Biochemist: An aspartate sits in a loop at the foot of a strand, its negative charge close to leucine and isoleucine side chains. That is our site on thiamine diphosphokinase from Desulfobulbales, and the binder is a 92-residue minibinder.

The target sequence, possibly a single domain, is: MFAVIFANGILDPSAELDSLIDQAELIIAADGGANHCNRLGITPDILLGDLDSIDPPLLAAYQDKAIAIHRHPRHKDATDLELALDLAVEQGARAIRLIGALGGRWDMSLANIMLAASDKYKNQEILLSGQDCSMQILHPGRDCTLSGRPGQKVSLVPLKGDVHGVTLTGFAYPLTGQTILFGSSLGVSNIMHTDQATVQHREGILLCVLFSE

The starting binder is: QRRLTPREARQILRRVRRIMRQALKRAEERSGGGRPPPPPSSAFRAAALRSFLREHYSEDAAEEFVEELQEFRRYVEDSDDPEFLREFRDIF

Modelled complex:
Amino acid sequence: MFAVIFANGILDPSAELDSLIDQAELIIAADGGANHCNRLGITPDILLGDLDSIDPPLLAAYQDKAIAIHRHPRHKDATDLELALDLAVEQGARAIRLIGALGGRWDMSLANIMLAASDKYKNQEILLSGQDCSMQILHPGRDCTLSGRPGQKVSLVPLKGDVHGVTLTGFAYPLTGQTILFGSSLGVSNIMHTDQATVQHREGILLCVLFSE
Amino acid sequence: QRRLTPREARQILRRVRRIMRQALKRAEERSGGGRPPPPPSSAFRAAALRSFLREHYSEDAAEEFVEELQEFRRYVEDSDDPEFLREFRDIF
């Protein structure tokens, strides 16, 4: 099951976003993410959070629709995004796209990336949509196939410890069983050589950043 | 009368699938029992949906959902797209 979660951050319209919306089987609006849904002409299936960041006329309109509203007090220990991820997993999501979770504040963007990478969600395929990129969390022991274009930029960044056994196929700068040390720039600014590329690794958690240009 | 676009129809289908699934699960819970239920009839599905909407939503929200369902049904009846026909049959 494929879920899309709208968070409150920056969102740019795109053909990719339209395609994700059309493919989504579950749409969750986390707090002010509902304002994005409204601008896009989408009714979410679930609205979640303290609901303070939603335009008051929009919230009133949603109360007259068949939308599941999960109101949570602001003083909760978990963020609205974490609650939305947990709910998506509870609903059976295996693939999750986070929209509006990157950009604006660097502290929030970093926290959202690290949340998506937490062991709690290791059985989900989680991608985060940014303004000029998509980010995918890569867990060890799985082949990841990237779809793109020759010349498209790709960076691979360690998120948890050193990343061992990295094998890159279909990249301009291939790697074979290589270690990327945590903090190293070795995986930064690579390039897709074909329409499809493969990333494998044996140990550690790796962030794959695929740039639109 | 304005026709739904394919995108609008897909968005309504997503919501209908979810609400119908919840309605059937709720109806199953109320009937109890320890054995697999038989495939639900169209009449059972309609009754489960009406009961679920009444239990969980305001009258206005329930009425709007029924209107969306009727618009989607008309779209499917007029559609050449066999994907929508197949998806409609999977729900109803």
């Amino acid at each position: 099951m494929f879920a899309v979660i709208f968070a409150n951050g920056i969102l740019d319209p795109s053909a990719e976003l339209d395609s994700l919306i059309d493919q989504a089987e579950l749409i969750i609006a986390a707090d002010g993410g509902a304002n994005h849904c409204n601008r896009l002409g989408i009714t979410p299936d679930i609205l979640l959070g303290d609901l303070d960041s939603i335009d008051p006329p929009l919230l009133a309109a949603y109360q007259d629709k068949a939308i599941a509203i999960h109101r949570h007090p602001r003083h909760k220990d978990a963020t609205d995004l974490e609650l939305a991820l947990d709910l998506a997993v509870e609903q059976g999501a295996r693939a999750i796209r986070l929209i509006g979770a990157l950009g604006g504040r660097w502290d929030m963007s970093l926290a959202n990336i690290m949340l998506a990478a937490s062991d709690k969600y290791k059985n989900q395929e989680i991608l985060l949509s940014g303004q000029d990129c998509s980010m995918q969390i890569l867990h060890p022991g799985r082949d990841c196939t990237l779809s793109g274009r020759p010349g498209q930029k790709v960076s691979l960044v360690p998120l948890k410890g050193d990343v061992h056994g990295v094998t890159l196929t279909g990249f301009a700068y291939p790697l074979t069983g290589q270690t990327i040390l945590f903090g190293s720039s070795l995986g930064v600014s690579n390039i897709m050589h074909t329409d499809q590329a493969t990333v494998q690794h044996r140990e550690g958690i790796l962030l794959c950043v695929l740039f639109s240009e | 009368q304005r026709r739904l676009t394919p995108r609008e129809a897909r968005q309504i289908l997503r919501r209908v699938r979810r609400i119908m699934r919840q309605a059937l699960k709720r109806a199953e819970e109320r009937s109890g029992g320890g054995r697999p239920p038989p495939p639900p009839s169209s009449a059972f599905r309609a009754a489960a949906l009406r009961s679920f909407l009444r239990e969980h939503y305001s009258e206005d929200a329930a009425e709007e959902f029924v209107e969306e369902l009727q618009e989607f049904r008309r779209y499917v009846e007029d559609s050449d797209d066999p994907e929508f026909l197949r998806e409609f049959r999977d729900i109803f």

Structural biologist: Every structure and outcome here comes from prediction, with no measurement of binding behind it. The aspartate is the target's D45, and the binder faces the site mainly with helices 1 and 3. Each candidate is compared with the baseline, the best design so far.

Biochemist: What does R18F do in the binder's helix 1?

Structural biologist: It comes out far ahead in the prediction and becomes the baseline. The arginine lay against the target's L26, D45 and I46 and hydrogen-bonded to Q91. Phenylalanine keeps that packing and also reaches A68. The binder's Q22 takes over bonding to Q91, and its R14 gains L26. A flat, nonpolar ring probably suits this largely hydrophobic patch better than a charged group.

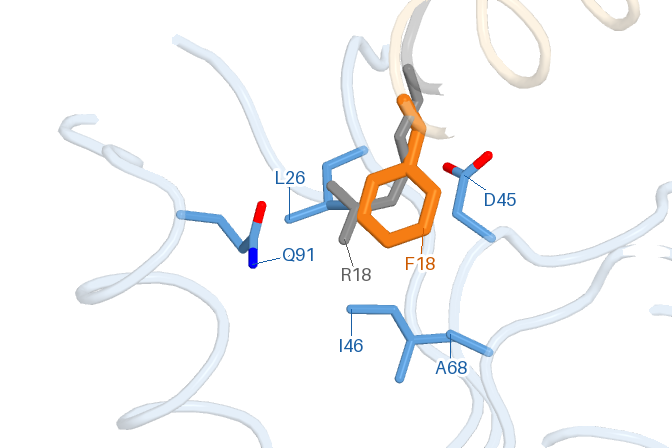
R18F is shown with target L26, D45, I46, A68 and Q91, the old side chain gray, the new one orange and the target's residues blue. Throughout, dashed lines are the polar contacts of just the one model drawn; a bond that most other predictions lack is treated as absent in the text.

Biochemist: And Q70E, in helix 3?

Structural biologist: The prediction is essentially unchanged, so the baseline stays. Neither side chain makes lasting contact with the target.

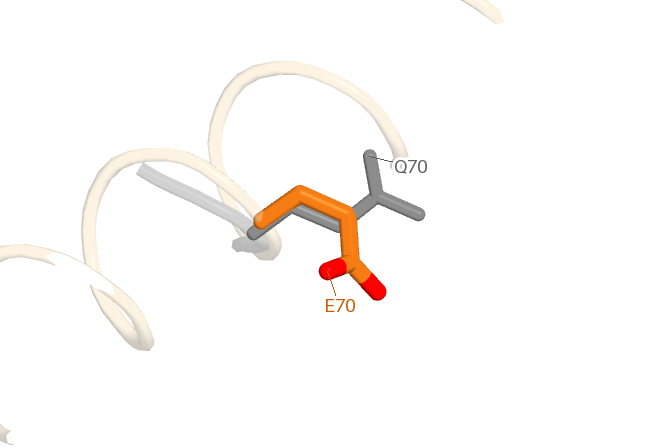
Q70E is shown with no target residue near enough to draw.

Biochemist: What about R10T in helix 1 with A61M in helix 3?

Structural biologist: The modelled interaction gets weaker. R10 formed a salt bridge with the target's D22, which threonine only grazes. Methionine keeps alanine's packing on the target's D64 and K65 and adds Q63. The lost charge pair is a plausible cause, but the two edits can't be separated.

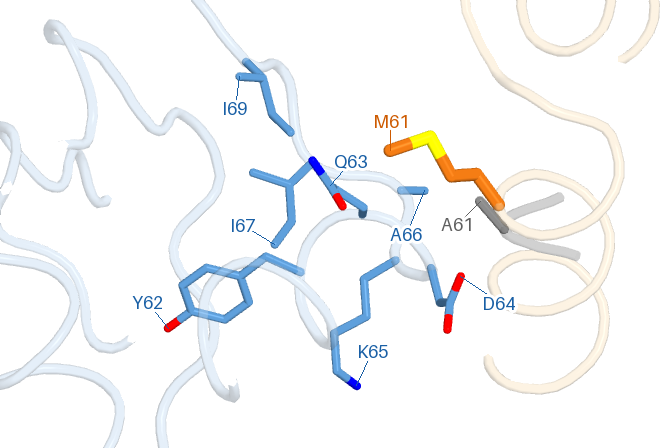
A61M is shown with target residues including Q63, D64 and K65.

Biochemist: How does R15K fare in helix 1?

Structural biologist: It is predicted to bind more weakly. Arginine rested on the target's T43, whereas lysine merely brushes D45 and A66. The binder's R14 also loses the target's A24, though its R21 gains a hydrogen bond to Q91. Positive charge alone seems insufficient here.

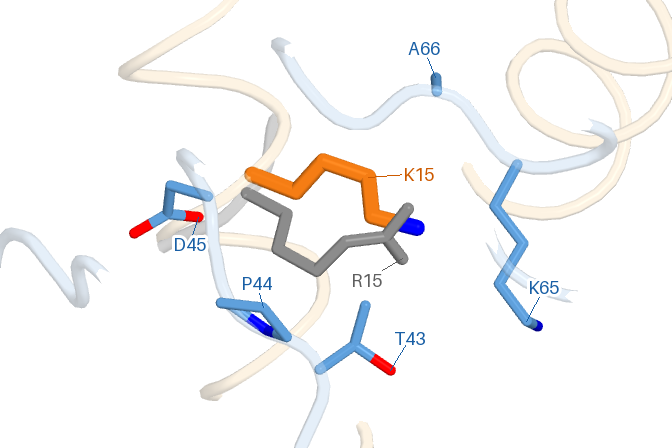
R15K is shown with target T43, D45 and A66.

Biochemist: And the same swap along that helix, R17K?

Structural biologist: It comes out level and isn't kept. Unlike position 15, this one has no persistent target contact with either residue.

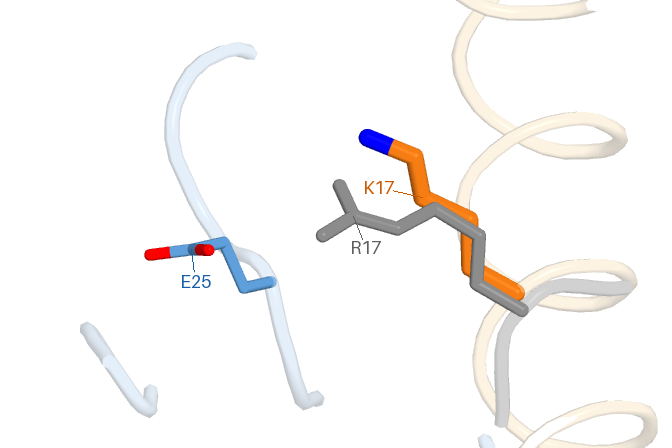
R17K is shown with target E25.

Biochemist: What happens with F18M?

Structural biologist: The modelled interaction gets much weaker. Of the target's L26, D45, I46 and A68, methionine holds only L26. The binder's R14 loses L26, and its Q22 loses the bond to Q91. A flexible hydrophobic chain apparently cannot replace the ring.

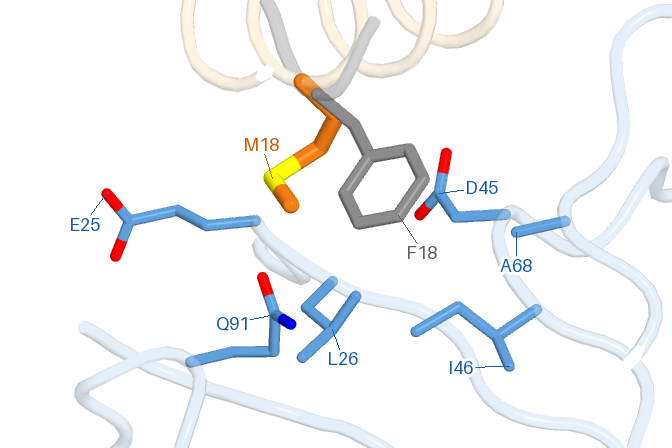
F18M is shown with target L26, D45, I46, A68 and Q91.

Biochemist: Take Q22Y in helix 1 with F65Y in helix 3.

Structural biologist: That candidate falls far behind in the prediction, with no reliable placement on the target. In the baseline, Q22 bonds to the target's Q91 and F65 lies against its A66. Extra bulk at the first position or a hydroxyl at the second could interfere, but neither edit can be singled out.

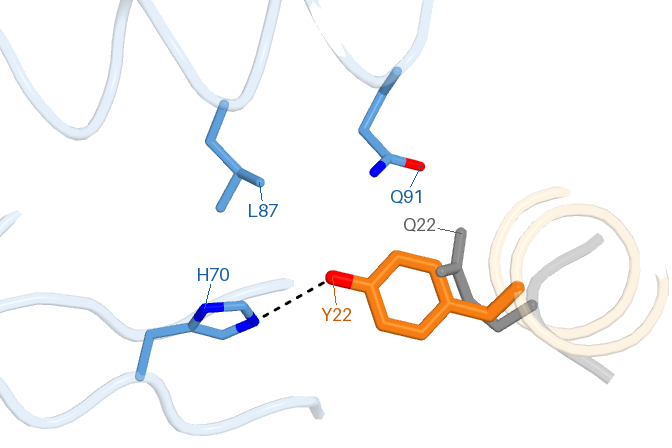
Q22Y is shown with target H70, L87 and Q91.

Biochemist: And R21D in helix 1 with E68L in helix 3?

Structural biologist: Predicted binding is much weaker, and the binder's position becomes uncertain. R21 only skimmed the target's M1 and Q91, and E68 its K65, so the contacts don't explain so large an effect.

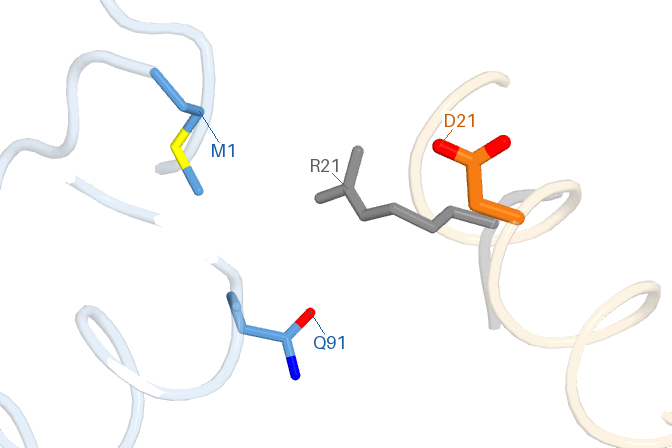
R21D is shown with target M1 and Q91.

Biochemist: What about R14L and R15P together?

Structural biologist: They come out far behind, with no trustworthy arrangement predicted. R14 lay along the target's A24 through I27, hydrogen-bonded to the T43 backbone and formed a salt bridge with D45, while R15 rested on T43. Leucine can make neither polar interaction, and proline tends to disrupt helices, so either edit could be responsible.

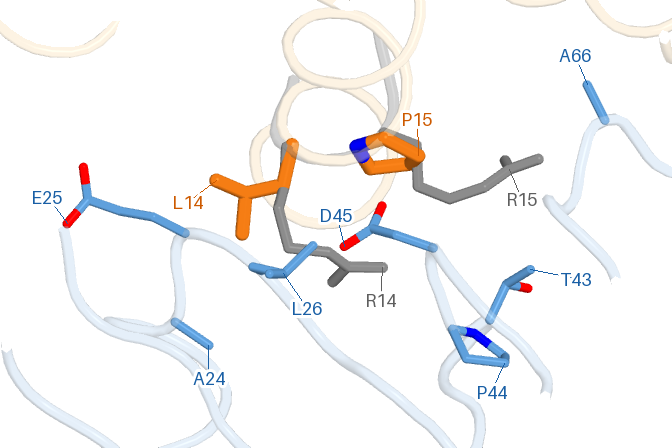
R14L and R15P are overlaid on the earlier design's pose, with target A24, E25, L26, T43 and D45.

Biochemist: Does P39D, in a binder loop, change anything?

Structural biologist: The modelled interaction stays about the same, and the baseline stands. Neither proline nor aspartate engages the target consistently.

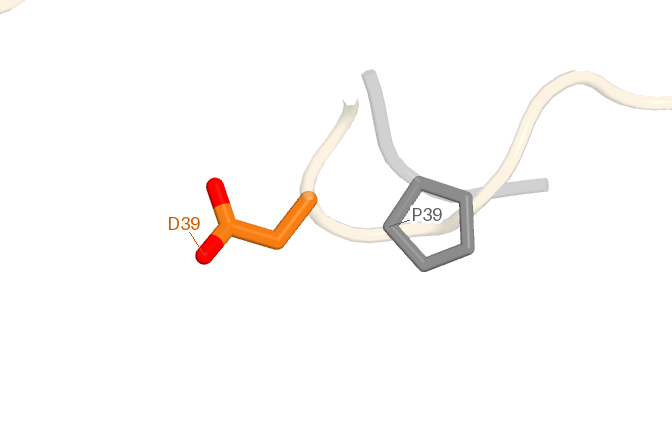
P39D is shown with the old binder overlaid on the new pose and no target residue near enough to draw.

Biochemist: How about R15N?

Structural biologist: It comes out behind in the prediction. Asparagine gives up the packing on the target's T43 and hydrogen-bonds to the A66 backbone. The binder's Q11 and R21 gain bonds to the T43 backbone and Q91 respectively, while its R14 loses A24. The new hydrogen bonds apparently don't make up for arginine's fit.

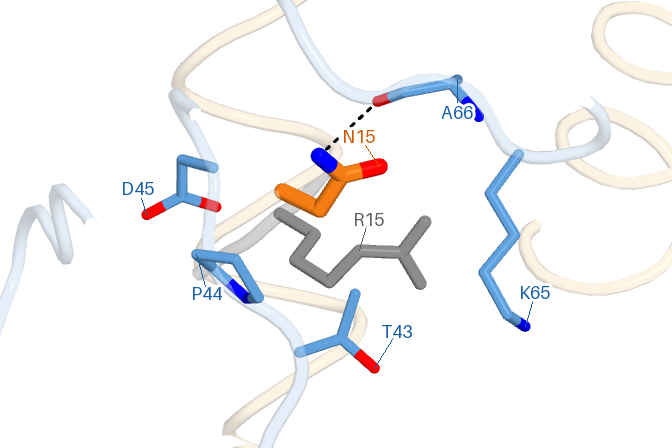
R15N is shown with target T43, D45 and A66.

Biochemist: And R15Q, paired with E55D in helix 2?

Structural biologist: This pair is predicted to bind far more weakly. Glutamine leaves the target's T43 and only grazes D45 and A66, and the binder's R14 again loses A24. Position 55 has no stable contact either way, which points toward R15Q, though an indirect effect of E55D remains possible.

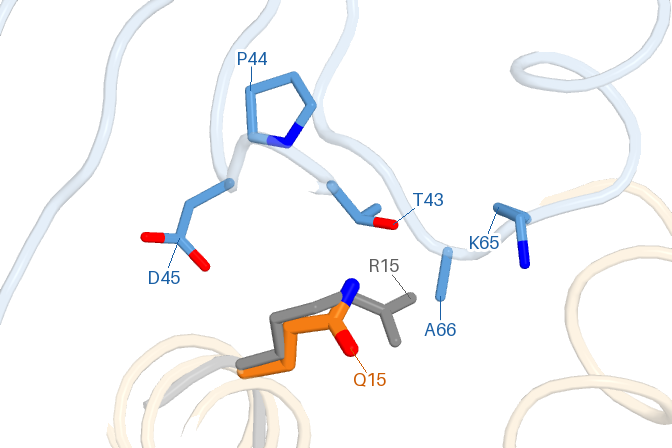
R15Q is shown with target T43, D45 and A66.

Biochemist: What does Y57W do, in the loop before helix 3?

Structural biologist: The modelled interaction weakens. Tryptophan keeps tyrosine's packing on the target's A66 and I67 and adds a hydrogen bond to the I67 backbone, so the contacts leave the decline unexplained.

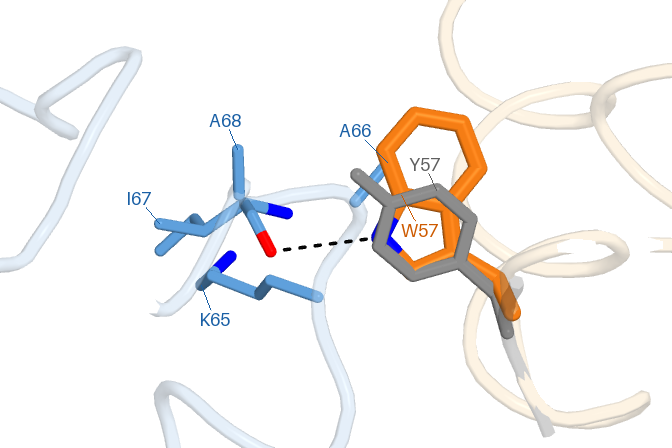
Y57W is shown with target K65, A66, I67 and A68.

Biochemist: What about R7F with R14Y, both in helix 1?

Structural biologist: The candidate lands far behind, and the prediction finds no dependable placement. R7 formed salt bridges with the target's D18 and D22, and R14 with D45. Uncharged rings cannot replace those pairings, a likely reason, though each edit's share is unknown.

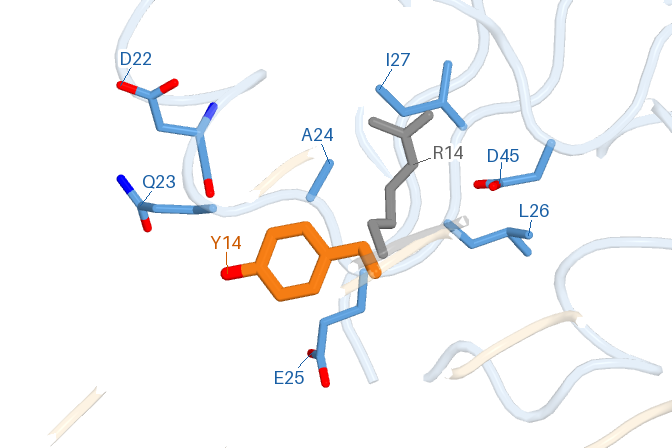
R14Y is overlaid on the earlier design's pose, with target A24, E25, L26, I27 and D45.

Biochemist: And F18I?

Structural biologist: It is predicted to bind much more weakly. Isoleucine keeps the target's L26 and D45 but misses I46 and A68. The binder's Q22 loses its bond to Q91, and its R14 loses A24. Together with arginine and methionine, this suggests that the patch needs a broad, rigid, nonpolar surface.

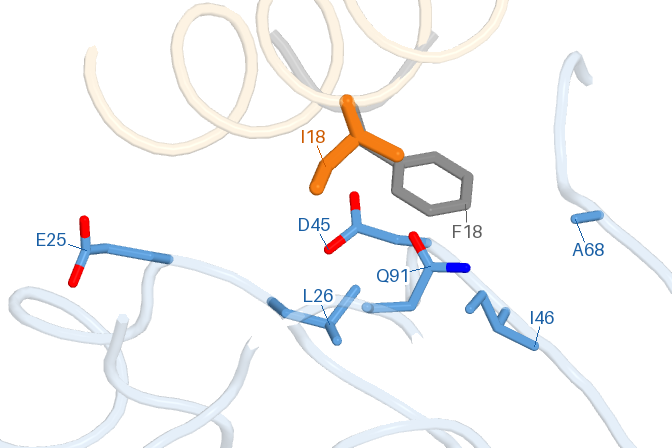
F18I is shown with target L26, D45, I46, A68 and Q91.

Biochemist: How do I19Q in helix 1 and D60K in helix 3 fare?

Structural biologist: The modelled interaction gets stronger, and both edits enter the baseline. Isoleucine hardly reached the target's A66, whereas glutamine hydrogen-bonds to its backbone. The binder's D60 sat near the like-charged target D64, and lysine now packs against that residue and forms a salt bridge. The binder's Q11 loses I42 and its R14 loses A24, so those contacts seem dispensable. Both edits make chemical sense, but neither can be credited alone.

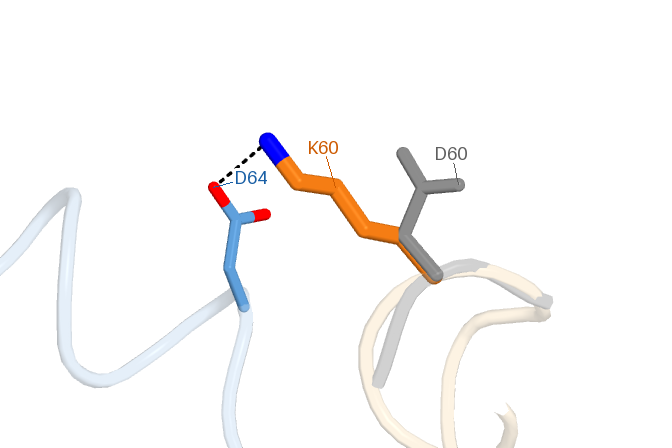
D60K is shown with target D64.

Biochemist: What does R15E do to that baseline?

Structural biologist: It puts the design far behind in the prediction. Glutamate loses the target's T43 and just brushes D45 and A66, and the binder's R7 loses its salt bridge to D18. Every replacement with a defined pose gives up T43 packing, and this one may also be repelled by D45.

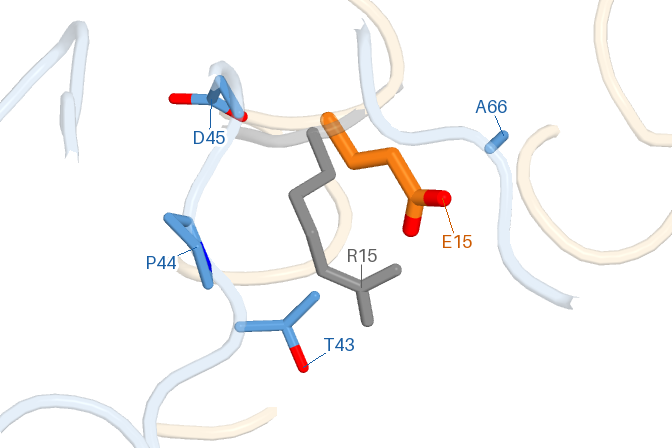
R15E is shown with target T43, P44, D45 and A66.

Biochemist: And F84V, in helix 4?

Structural biologist: It makes no real difference to the prediction and isn't carried forward. Neither residue has a lasting contact with the target.

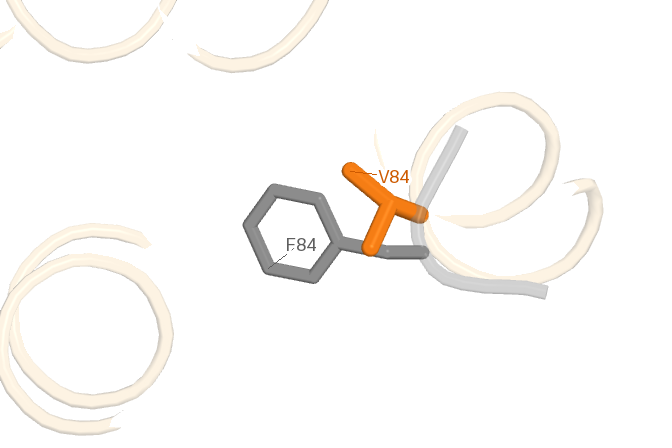
F84V is shown with no target residue near enough to draw.

Biochemist: Which design is best overall?

Structural biologist: The one carrying R18F, I19Q and D60K. It is predicted to bind far more tightly than the start, with a confidently modelled interface.

Its sequence is: QRRLTPREARQILRRVRFQMRQALKRAEERSGGGRPPPPPSSAFRAAALRSFLREHYSEKAAEEFVEELQEFRRYVEDSDDPEFLREFRDIF

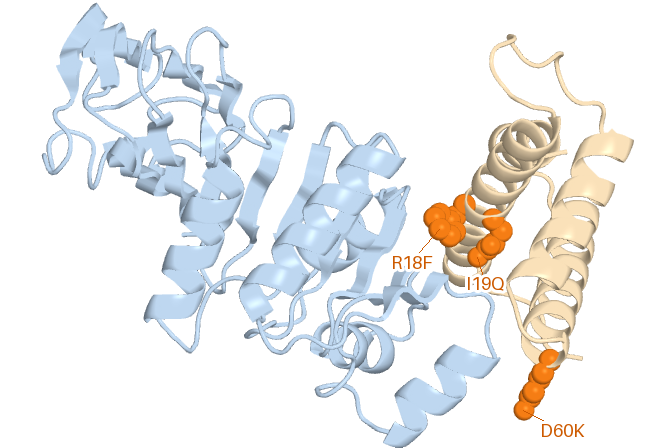
The whole final complex shows the target in pale blue, the binder in pale orange and side chains that differ from the start as orange spheres.

Biochemist: So what does this target want from a binder?

Structural biologist: The predictions favor a ring on its hydrophobic patch, with positive charges meeting the acidic residues around it. The clearest preferences are phenylalanine at binder position 18, covering the target's L26, D45, I46 and A68, and arginine at 15, resting on T43. Evidence from paired edits supports arginines at 7 and 14, facing the target's D18, D22 and D45, and lysine at 60, facing D64.

Binder glutamines 11, 19 and 22 supply hydrogen bonds to the target's I21 backbone, A66 backbone and Q91 respectively. The binder's Y57, A61 and F65 cover the target loop from D64 to I67.

The predictions argue against methionine or isoleucine at binder position 18, replacing R15 even with lysine, enlarging Y57 to tryptophan and, less certainly, removing the arginines that pair with target aspartates. The edits at binder positions 17, 39, 70 and 84, which make no lasting target contact, offer no predicted gain.